# Substitutions in a minibinder against endoribonuclease YbeY

Target, endoribonuclease YbeY from Pseudomonadota: MEPPSRHAGTDIIIEDARWRASVPGTERAIRRALVAVARQGGPDFTQSPAPSILLATDRIVKRLNARFRDKNKPTNVLTFEPLSPMHGGDIVLGYETVRREAAAARRSLRAHLSHLVVHGALHLAGYDHHHPGEAREMEGIETRTLRSLGFGDPWRQGNWQQAGSVRI

Starting binder: MTEEEALEIAFKLLEEEGLPYIADKYEIAPYKKKDYNIAFQLRIKLKDGNGANLWVSKKKEADSIPKSPKSLPGIQ

Backbone model:
């Protein structure tokens, strides 16, 4: 029996080679994002195991979304609750949508991927952006986390704060 | 539905996908979020050493995602 001890760590599966081609060091970028958000999220966040990440395609995300969600709304990331307190949840990303969103926001794919991983991890930790106070707290954690990773403020672009308009 | 029914549905999915599994190495729990149409969530160990996460909907439909053996540490 030969356990793969050198592969320990956050469970990251890449289902499409375009992820590695477009984001050199994809797995490292995700692990850095997860470590960073755990550092910024405080004690309640760090009591949960890290989520597992599936870097997939829009086809896979759409299939899961259609089968298990009540809504037809498009999504760039799906999260699934942890099976037990001993497990992290799951984060599933679709390459094509994430790449398109990164281009539209004039961000690198690495930065947008890292943001979505941070966002998904916060959702799985119980943050809810439907309440204004919690939404501001969640955005604060996201901003600090992305800044600590060197990506700058995800909310400084007018696109997000100006209902999608670009400031010129 | 029961856990036994959900487990049978999940095993049938893995059989249809040609993913050999270890029948006594699984975890199963009810799914907690109301806005998802999921009755049960499962993790099942495959014979290749990997795992599968599966969900069985309230309509008895199933789907899965692959899982590697757990956990890479960060910088050692």
């Amino acid at each position: 029996m030969e356990p793969p001890s050198r592969h320990a760590g956050t469970d990251i599966i890449i289902e499409d080679a375009r992820w590695r081609a477009s984001v050199p060091g994809t797995e490292r970028a995700i692990r850095r994002a997860l470590v960073a958000v755990a550092r910024q999220g405080g004690p309640d966040f760090t009591q949960s195991p890290a989520p597992s990440i599936l870097l997939a395609t829009d086809r896979i995300v759409k299939r899961l979304n259609a089968r298990f969600r009540d809504k037809n709304k498009p999504t760039n990331v799906l999260t699934f609750e942890p099976l037990s307190p001993m497990h992290g949840g799951d984060i599933v990303l679709g390459y094509e949508t994430v790449r398109r969103e990164a281009a539209a926001a004039r961000r690198s794919l690495r930065a947008h991927l890292s943001h979505l991983v941070v966002h998904g991890a916060l959702h799985l930790a119980g943050y809810d952006h439907h309440h204004p106070g919690e939404a501001r707290e969640m955005e604060g954690i996201e901003t600090r986390t992305l800044r600590s990773l060197g990506f700058g403020d995800p909310w400084r672009q007018g696109n997000w704060q100006q209902a999608g308009s670009v400031r010129i | 539905m029961t856990e036994e029914e959900a487990l049978e549905i999940a095993f049938k999915l893995l059989e249809e996908e040609g993913l050999p599994y270890i029948a006594d190495k699984y975890e199963i729990a009810p799914y907690k979020k109301k806005d998802y149409n999921i009755a049960f969530q499962l993790r099942i160990k495959l014979k290749d050493g990997n795992g599968a996460n599966l969900w069985v909907s309230k309509k008895k439909e199933a789907d899965s995602i692959p899982k590697s053996p757990k956990s890479l540490p960060g910088i050692q």

All structures and binding effects described here were computed, not measured.

Round 1. The predicted effect of Glu27Leu and Ser64Trp on binding, judged against the starting template, was a large reduction. Binder Glu27 had rested against target Leu83 and hydrogen-bonded to His87, while binder Ser64 only grazed target Arg63. The variant could not be placed reliably, so the loss of Glu27's bond was only a possible cause.

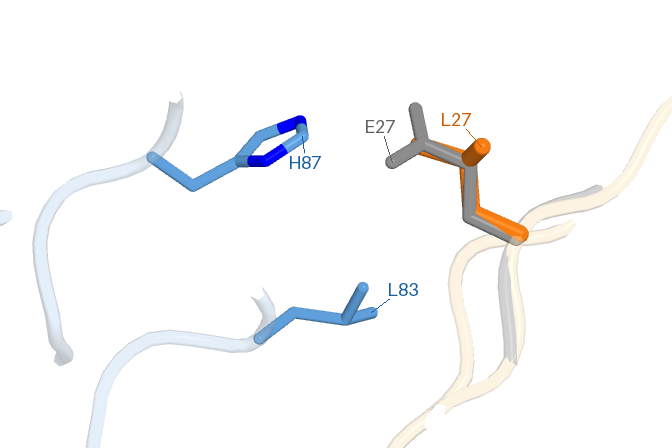
Glu27Leu overlaid on the earlier pose near target Leu83 and His87, with the old side chain gray, the new one orange and target residues blue. Only one of the repeated predictions is pictured each time, with dashes for its possible hydrogen bonds; the description keeps to bonds found in a majority of the models.

Round 2. Carrying Lys33Asn and Lys67Gln, the binder was about unchanged in modelled binding, and the template stayed. Binder position 33 traded a salt bridge to target Glu81 for a hydrogen bond. Position 67 gave up salt bridges to target Asp11 and Asp90 and a hydrogen bond to Ser52. New contacts, including a bond from binder Ser71 to target Asp11, may have compensated.

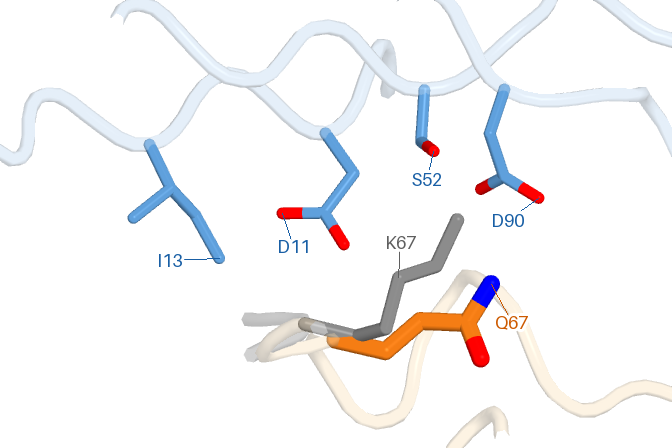
Lys67Gln beside target Asp11, Ile13, Ser52 and Asp90.

Round 3. Next to the template, the Ile38Trp and Pro66Val variant was predicted to bind far worse. Binder Ile38 had nestled against target Phe68 and Phe80, and binder Pro66 against target Ile13 and Leu54. No dependable pose emerged, but either change in shape could have spoiled a close hydrophobic fit.

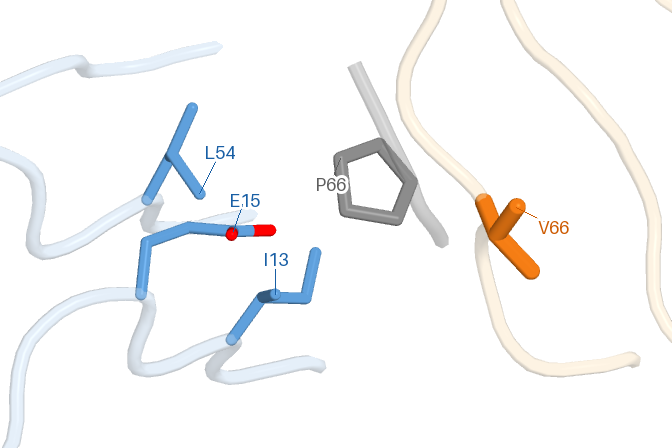
Pro66Val beside target Ile13, Glu15 and Leu54.

Round 4. Ala62Leu with Leu72Asp was logged as probably a far worse binder than the template. Binder position 62 kept its backbone hydrogen bond to target Arg67. Position 72, formerly skimming target Ala8 to Thr10, now hydrogen-bonded to target His87. These contacts did not explain the decline.

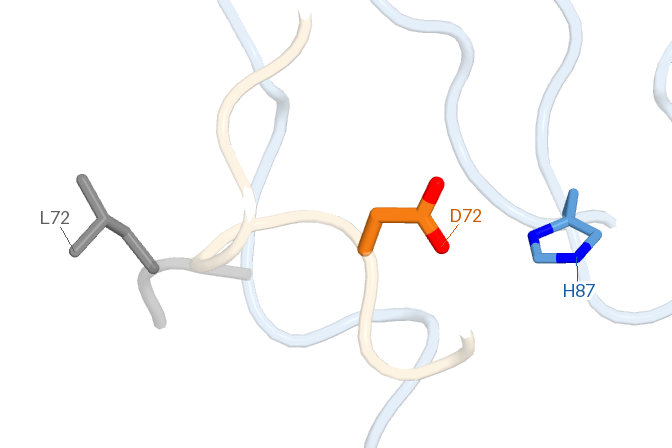
Leu72Asp near target His87, with the old binder overlaid on the new pose.

Round 5. The computed affinity of the Phe11Lys and Ser64Tyr variant came out ahead, and it became the template. Binder position 11, in the first helix, had no lasting target contact in either form, and position 64 still only grazed target Arg63. The benefit may have been indirect, since binder Asn37, Arg43 and Lys70 gained packing against target Phe68, Leu83 and Gly9, respectively.

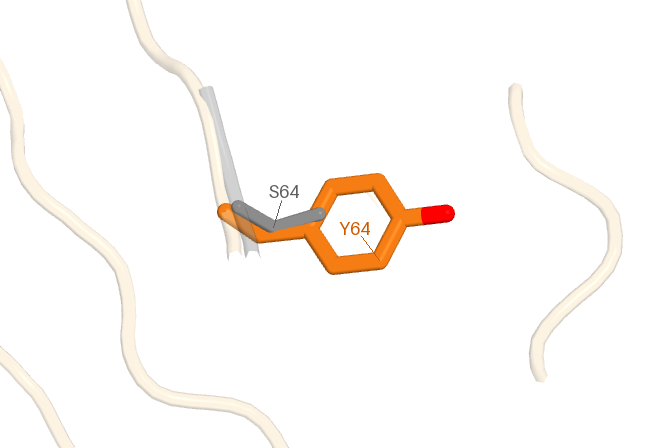
Ser64Tyr, with no target residue close enough to draw.

Round 6. The effect of Lys33Met and Ala62Leu, judged against the new template, was a large reduction in predicted binding. Binder Met33 still lay against target Glu81 and added a backbone hydrogen bond, while binder Leu62 kept the bond to target Arg67. Binder Gln41 lost its bond to target Pro82. Two steep declines now shared Ala62Leu, which cast suspicion on it without isolating it.

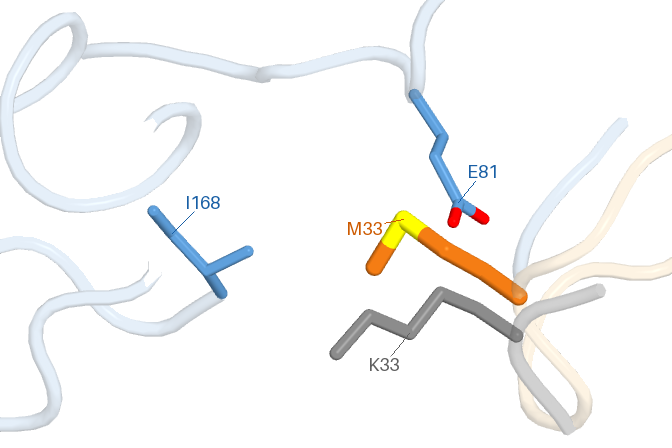
Lys33Met beside target Glu81 and Ile168.

Round 7. Carrying Lys33Asp and Trp55Leu, the binder was impaired in modelled binding relative to the template. Binder Asp33 made a backbone hydrogen bond to target Glu81 but brought a like charge close to it. Binder Leu55 still met target Phe68 and Phe80, with a smaller side chain. Repulsion, thinner packing or both may have been responsible.

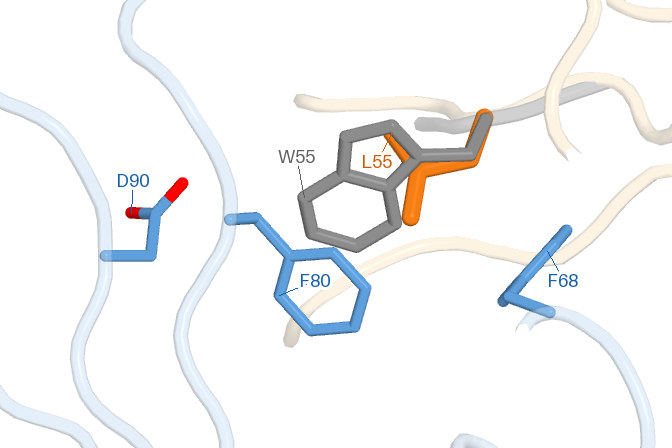
Trp55Leu beside target Phe68, Phe80 and Asp90.

Round 8. Next to the template, the Trp55Val and Tyr64Gln variant was expected to bind far worse, and its placement was uncertain. Binder Tyr64 had scarcely reached target Arg63, whereas binder Trp55 had covered target Phe68 and Phe80. Valine was plausibly too short to span those rings.

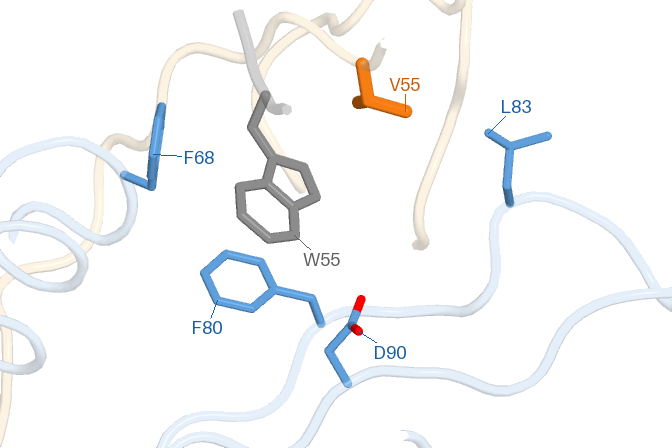
Trp55Val overlaid on the earlier pose near target Phe68, Phe80, Leu83 and Asp90.

Round 9. Tyr31Lys with Lys70Gln was predicted to give a worse binder than the template. Binder Tyr31 had leaned on target Glu81 and hydrogen-bonded to its backbone, but lysine held no steady contact. Binder Gln70 bonded to the backbone of target Gly9 and removed a positive charge near target Arg31. That apparently did not offset the losses at binder position 31 and nearby Tyr36, which let go of target Thr79 and Phe80.

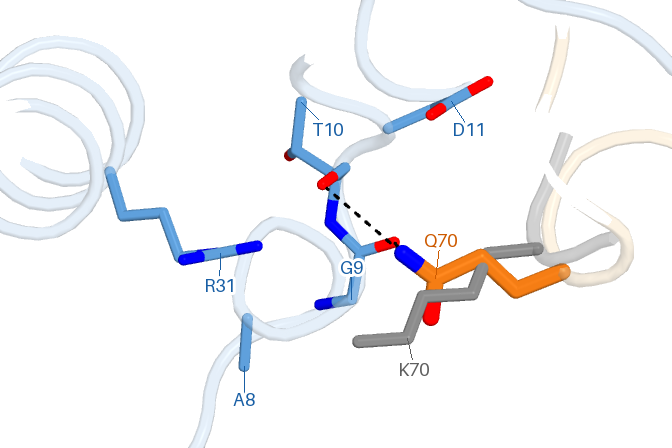
Lys70Gln beside target Ala8, Gly9, Thr10, Asp11 and Arg31.

Round 10. The computed affinity of the Asn37Met and Ser57Val variant came out far behind the template's. Both original binder residues had touched target Phe68, with Asn37 also making a backbone-to-backbone hydrogen bond. Crowding around that ring was conceivable, but there was no trustworthy pose to check.

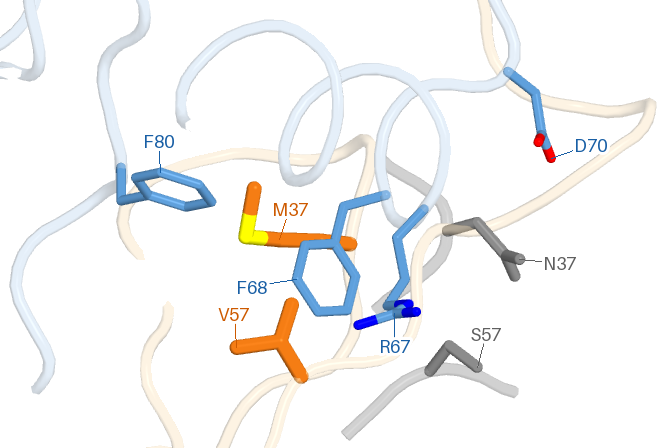
Ser57Val and Asn37Met overlaid on the earlier pose near target Arg67, Phe68, Asp70 and Phe80.

Round 11. The predicted effect of Ala29Lys and Asp63Pro, judged against the template, was a large loss of binding. Binder Ala29 had sat against target Leu83, and binder Asp63 had formed salt bridges with target Arg63 and Arg67. The variant had no convincing pose. Proline removed the charge and may have distorted its strand, while lysine may have fitted poorly against the leucine.

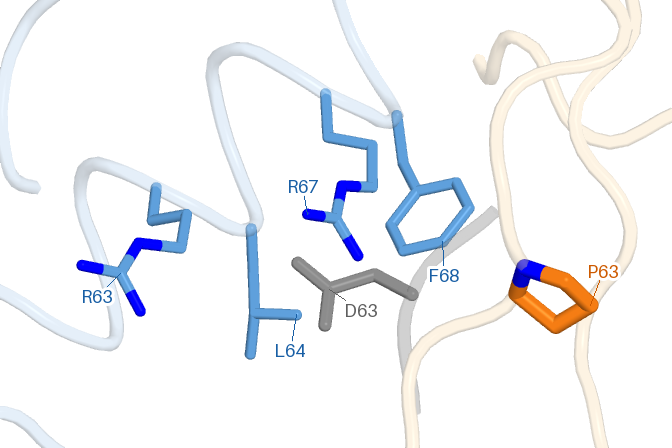
Asp63Pro beside target Arg63, Leu64, Arg67 and Phe68.

Round 12. Carrying Arg43Asn and Lys67Ile, the binder was about unchanged in predicted binding, and the template stayed. Binder position 43 largely withdrew from target Leu83 and His87, and position 67 lost its polar links to target Ser52 and Asp90. As in round 2, Lys67 seemed dispensable, perhaps because exposed salt bridges gain little over contact with water.

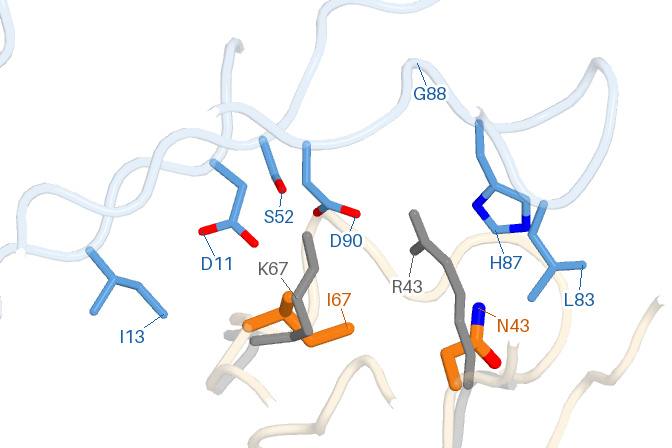
Lys67Ile and Arg43Asn among target Asp11, Ser52, Leu83, His87 and Asp90.

Round 13. Next to the template, the Tyr31Arg and Gln41Tyr variant was modelled as binding far worse. Binder Arg31 formed a salt bridge with target Glu81 in place of tyrosine's packing and backbone bond. Binder Tyr41 stayed against target Leu83 but lacked the bond to Pro82's backbone. Hydrogen bonds to this stretch of target backbone may have mattered more than charge pairing.

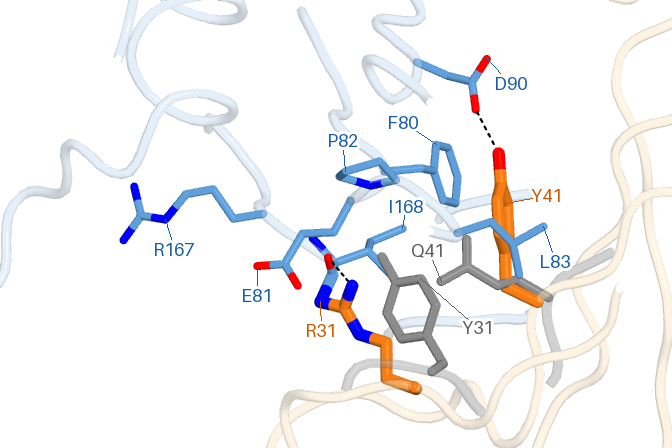
Gln41Tyr and Tyr31Arg near target Phe80, Glu81, Pro82 and Leu83.

Round 14. Tyr31Ser with Ser68Arg was logged, on prediction, as a far worse binder than the template. Neither new residue kept a steady contact, so the binder lost Tyr31's hold on target Glu81 and Ser68's side-chain and backbone bonds to target Asp11. Arginine did not pair with that aspartate despite its opposite charge.

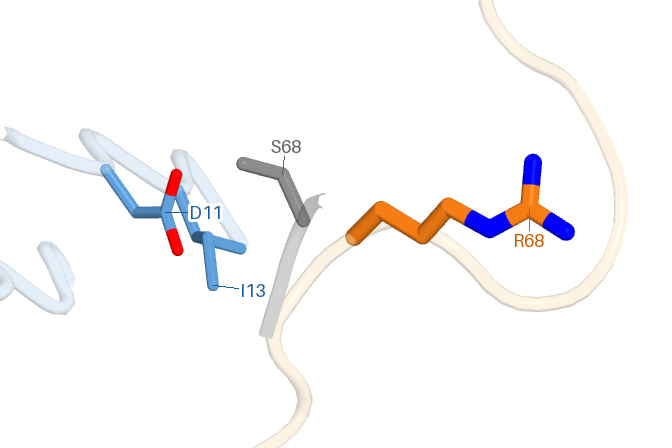
Ser68Arg beside target Asp11 and Ile13.

Round 15. The computed affinity of the Leu42Ser and Ser68Val variant fell far behind the template's. Binder Val68, lacking a hydroxyl, no longer bonded to target Asp11. Binder position 42 only brushed target Leu83 in either form, but serine may have loosened the fold, as neighbouring Arg43 lost its packing against target Leu83 and His87.

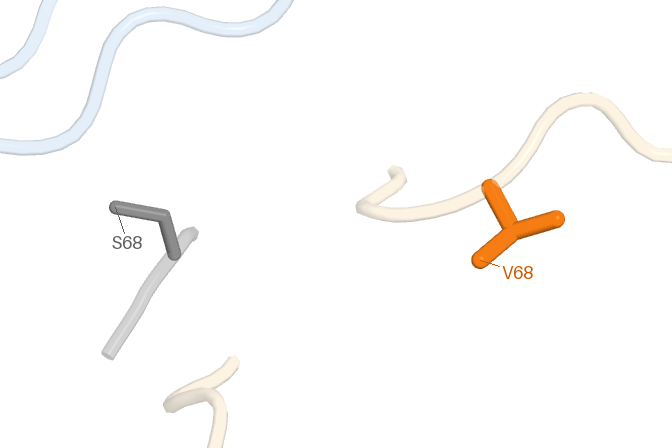
Ser68Val, with the old binder overlaid on the new pose and no target residue close enough to draw.

Round 16. The predicted effect of Leu54Val and Tyr64Trp on binding was an improvement, and this variant became the template. Binder position 54 had no lasting target contact before or after, and position 64 still only grazed target Arg63. A subtle repositioning may have helped, since binder Trp55 now reached target Leu64 and binder Lys70 reached target Asp11. Tolerance of Trp64 here also pointed toward Glu27Leu as the likelier problem in round 1.

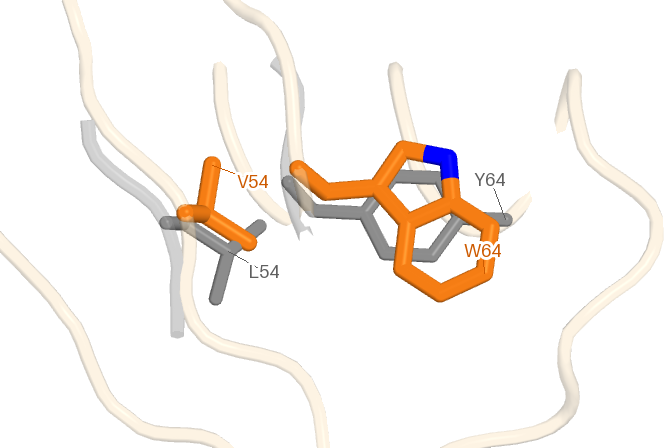
Tyr64Trp and Leu54Val, with no target residue close enough to draw.

Round 17. Carrying Glu8Lys and Gln76Asn, the binder was about level with the template in modelled binding, and neither substitution was kept. Both positions lacked steady target contacts before and after, consistent with a neutral result.

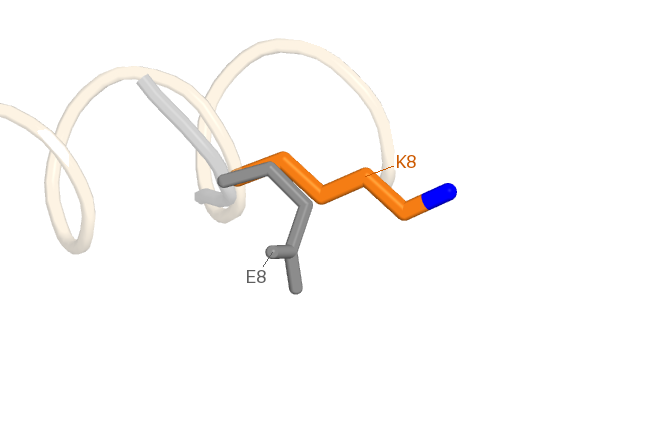
Glu8Lys, with no target residue close enough to draw.

Round 18. Next to the template, the Tyr36Trp and Lys60Gly variant was predicted to bind about equally well, and it was not adopted. Binder Trp36 stayed against target Arg69 and Phe80 and added Phe68, perhaps balancing the lost hydrogen bond to Thr79's backbone. Binder position 60 had no steady contact either way.

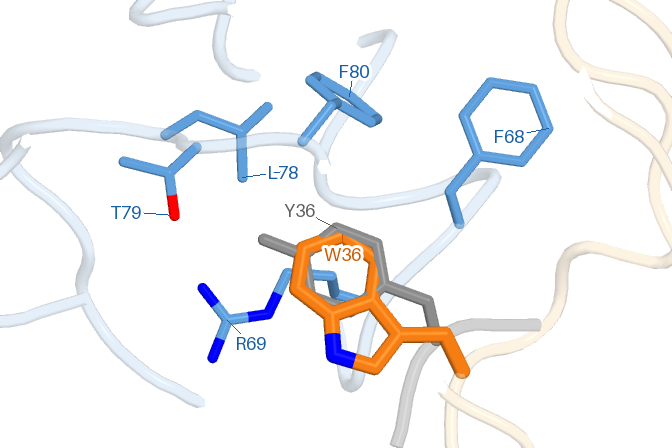
Tyr36Trp beside target Phe68, Arg69, Leu78, Thr79 and Phe80.

The best design overall was the round 16 template, predicted to bind far better than the start and differing from it by Phe11Lys, Leu54Val and Ser64Trp.

Final binder: MTEEEALEIAKKLLEEEGLPYIADKYEIAPYKKKDYNIAFQLRIKLKDGNGANVWVSKKKEADWIPKSPKSLPGIQ

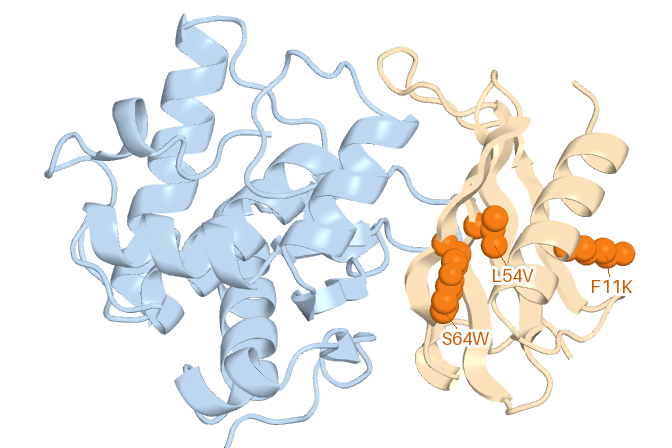
The whole final complex, with the target pale blue, the binder pale orange and side chains that differ from the start as orange spheres.

The predictions favored a binder that covered target Phe68 and Phe80 with a large aromatic at position 55, isoleucine at 38 and tyrosine or tryptophan at 36, flanked by compact Asn37 and Ser57. Around that patch they favored specific polar pairings: binder Tyr31 and Gln41 with the target backbone near Glu81, binder Asp63 with target Arg63 and Arg67, binder Ser68 with target Asp11, and binder Glu27 with target His87. Both gains included an aromatic at binder position 64, at the margin of the interface, while Arg43 and Lys67 appeared replaceable.

Because substitutions came in pairs, these preferences remained inferences. On the binder, the predictions argued against shrinking Trp55, enlarging Ala29, Ile38 or Ala62, putting proline at 63, placing an acid near target Glu81, and replacing Tyr31 or Ser68, even with a complementary charge.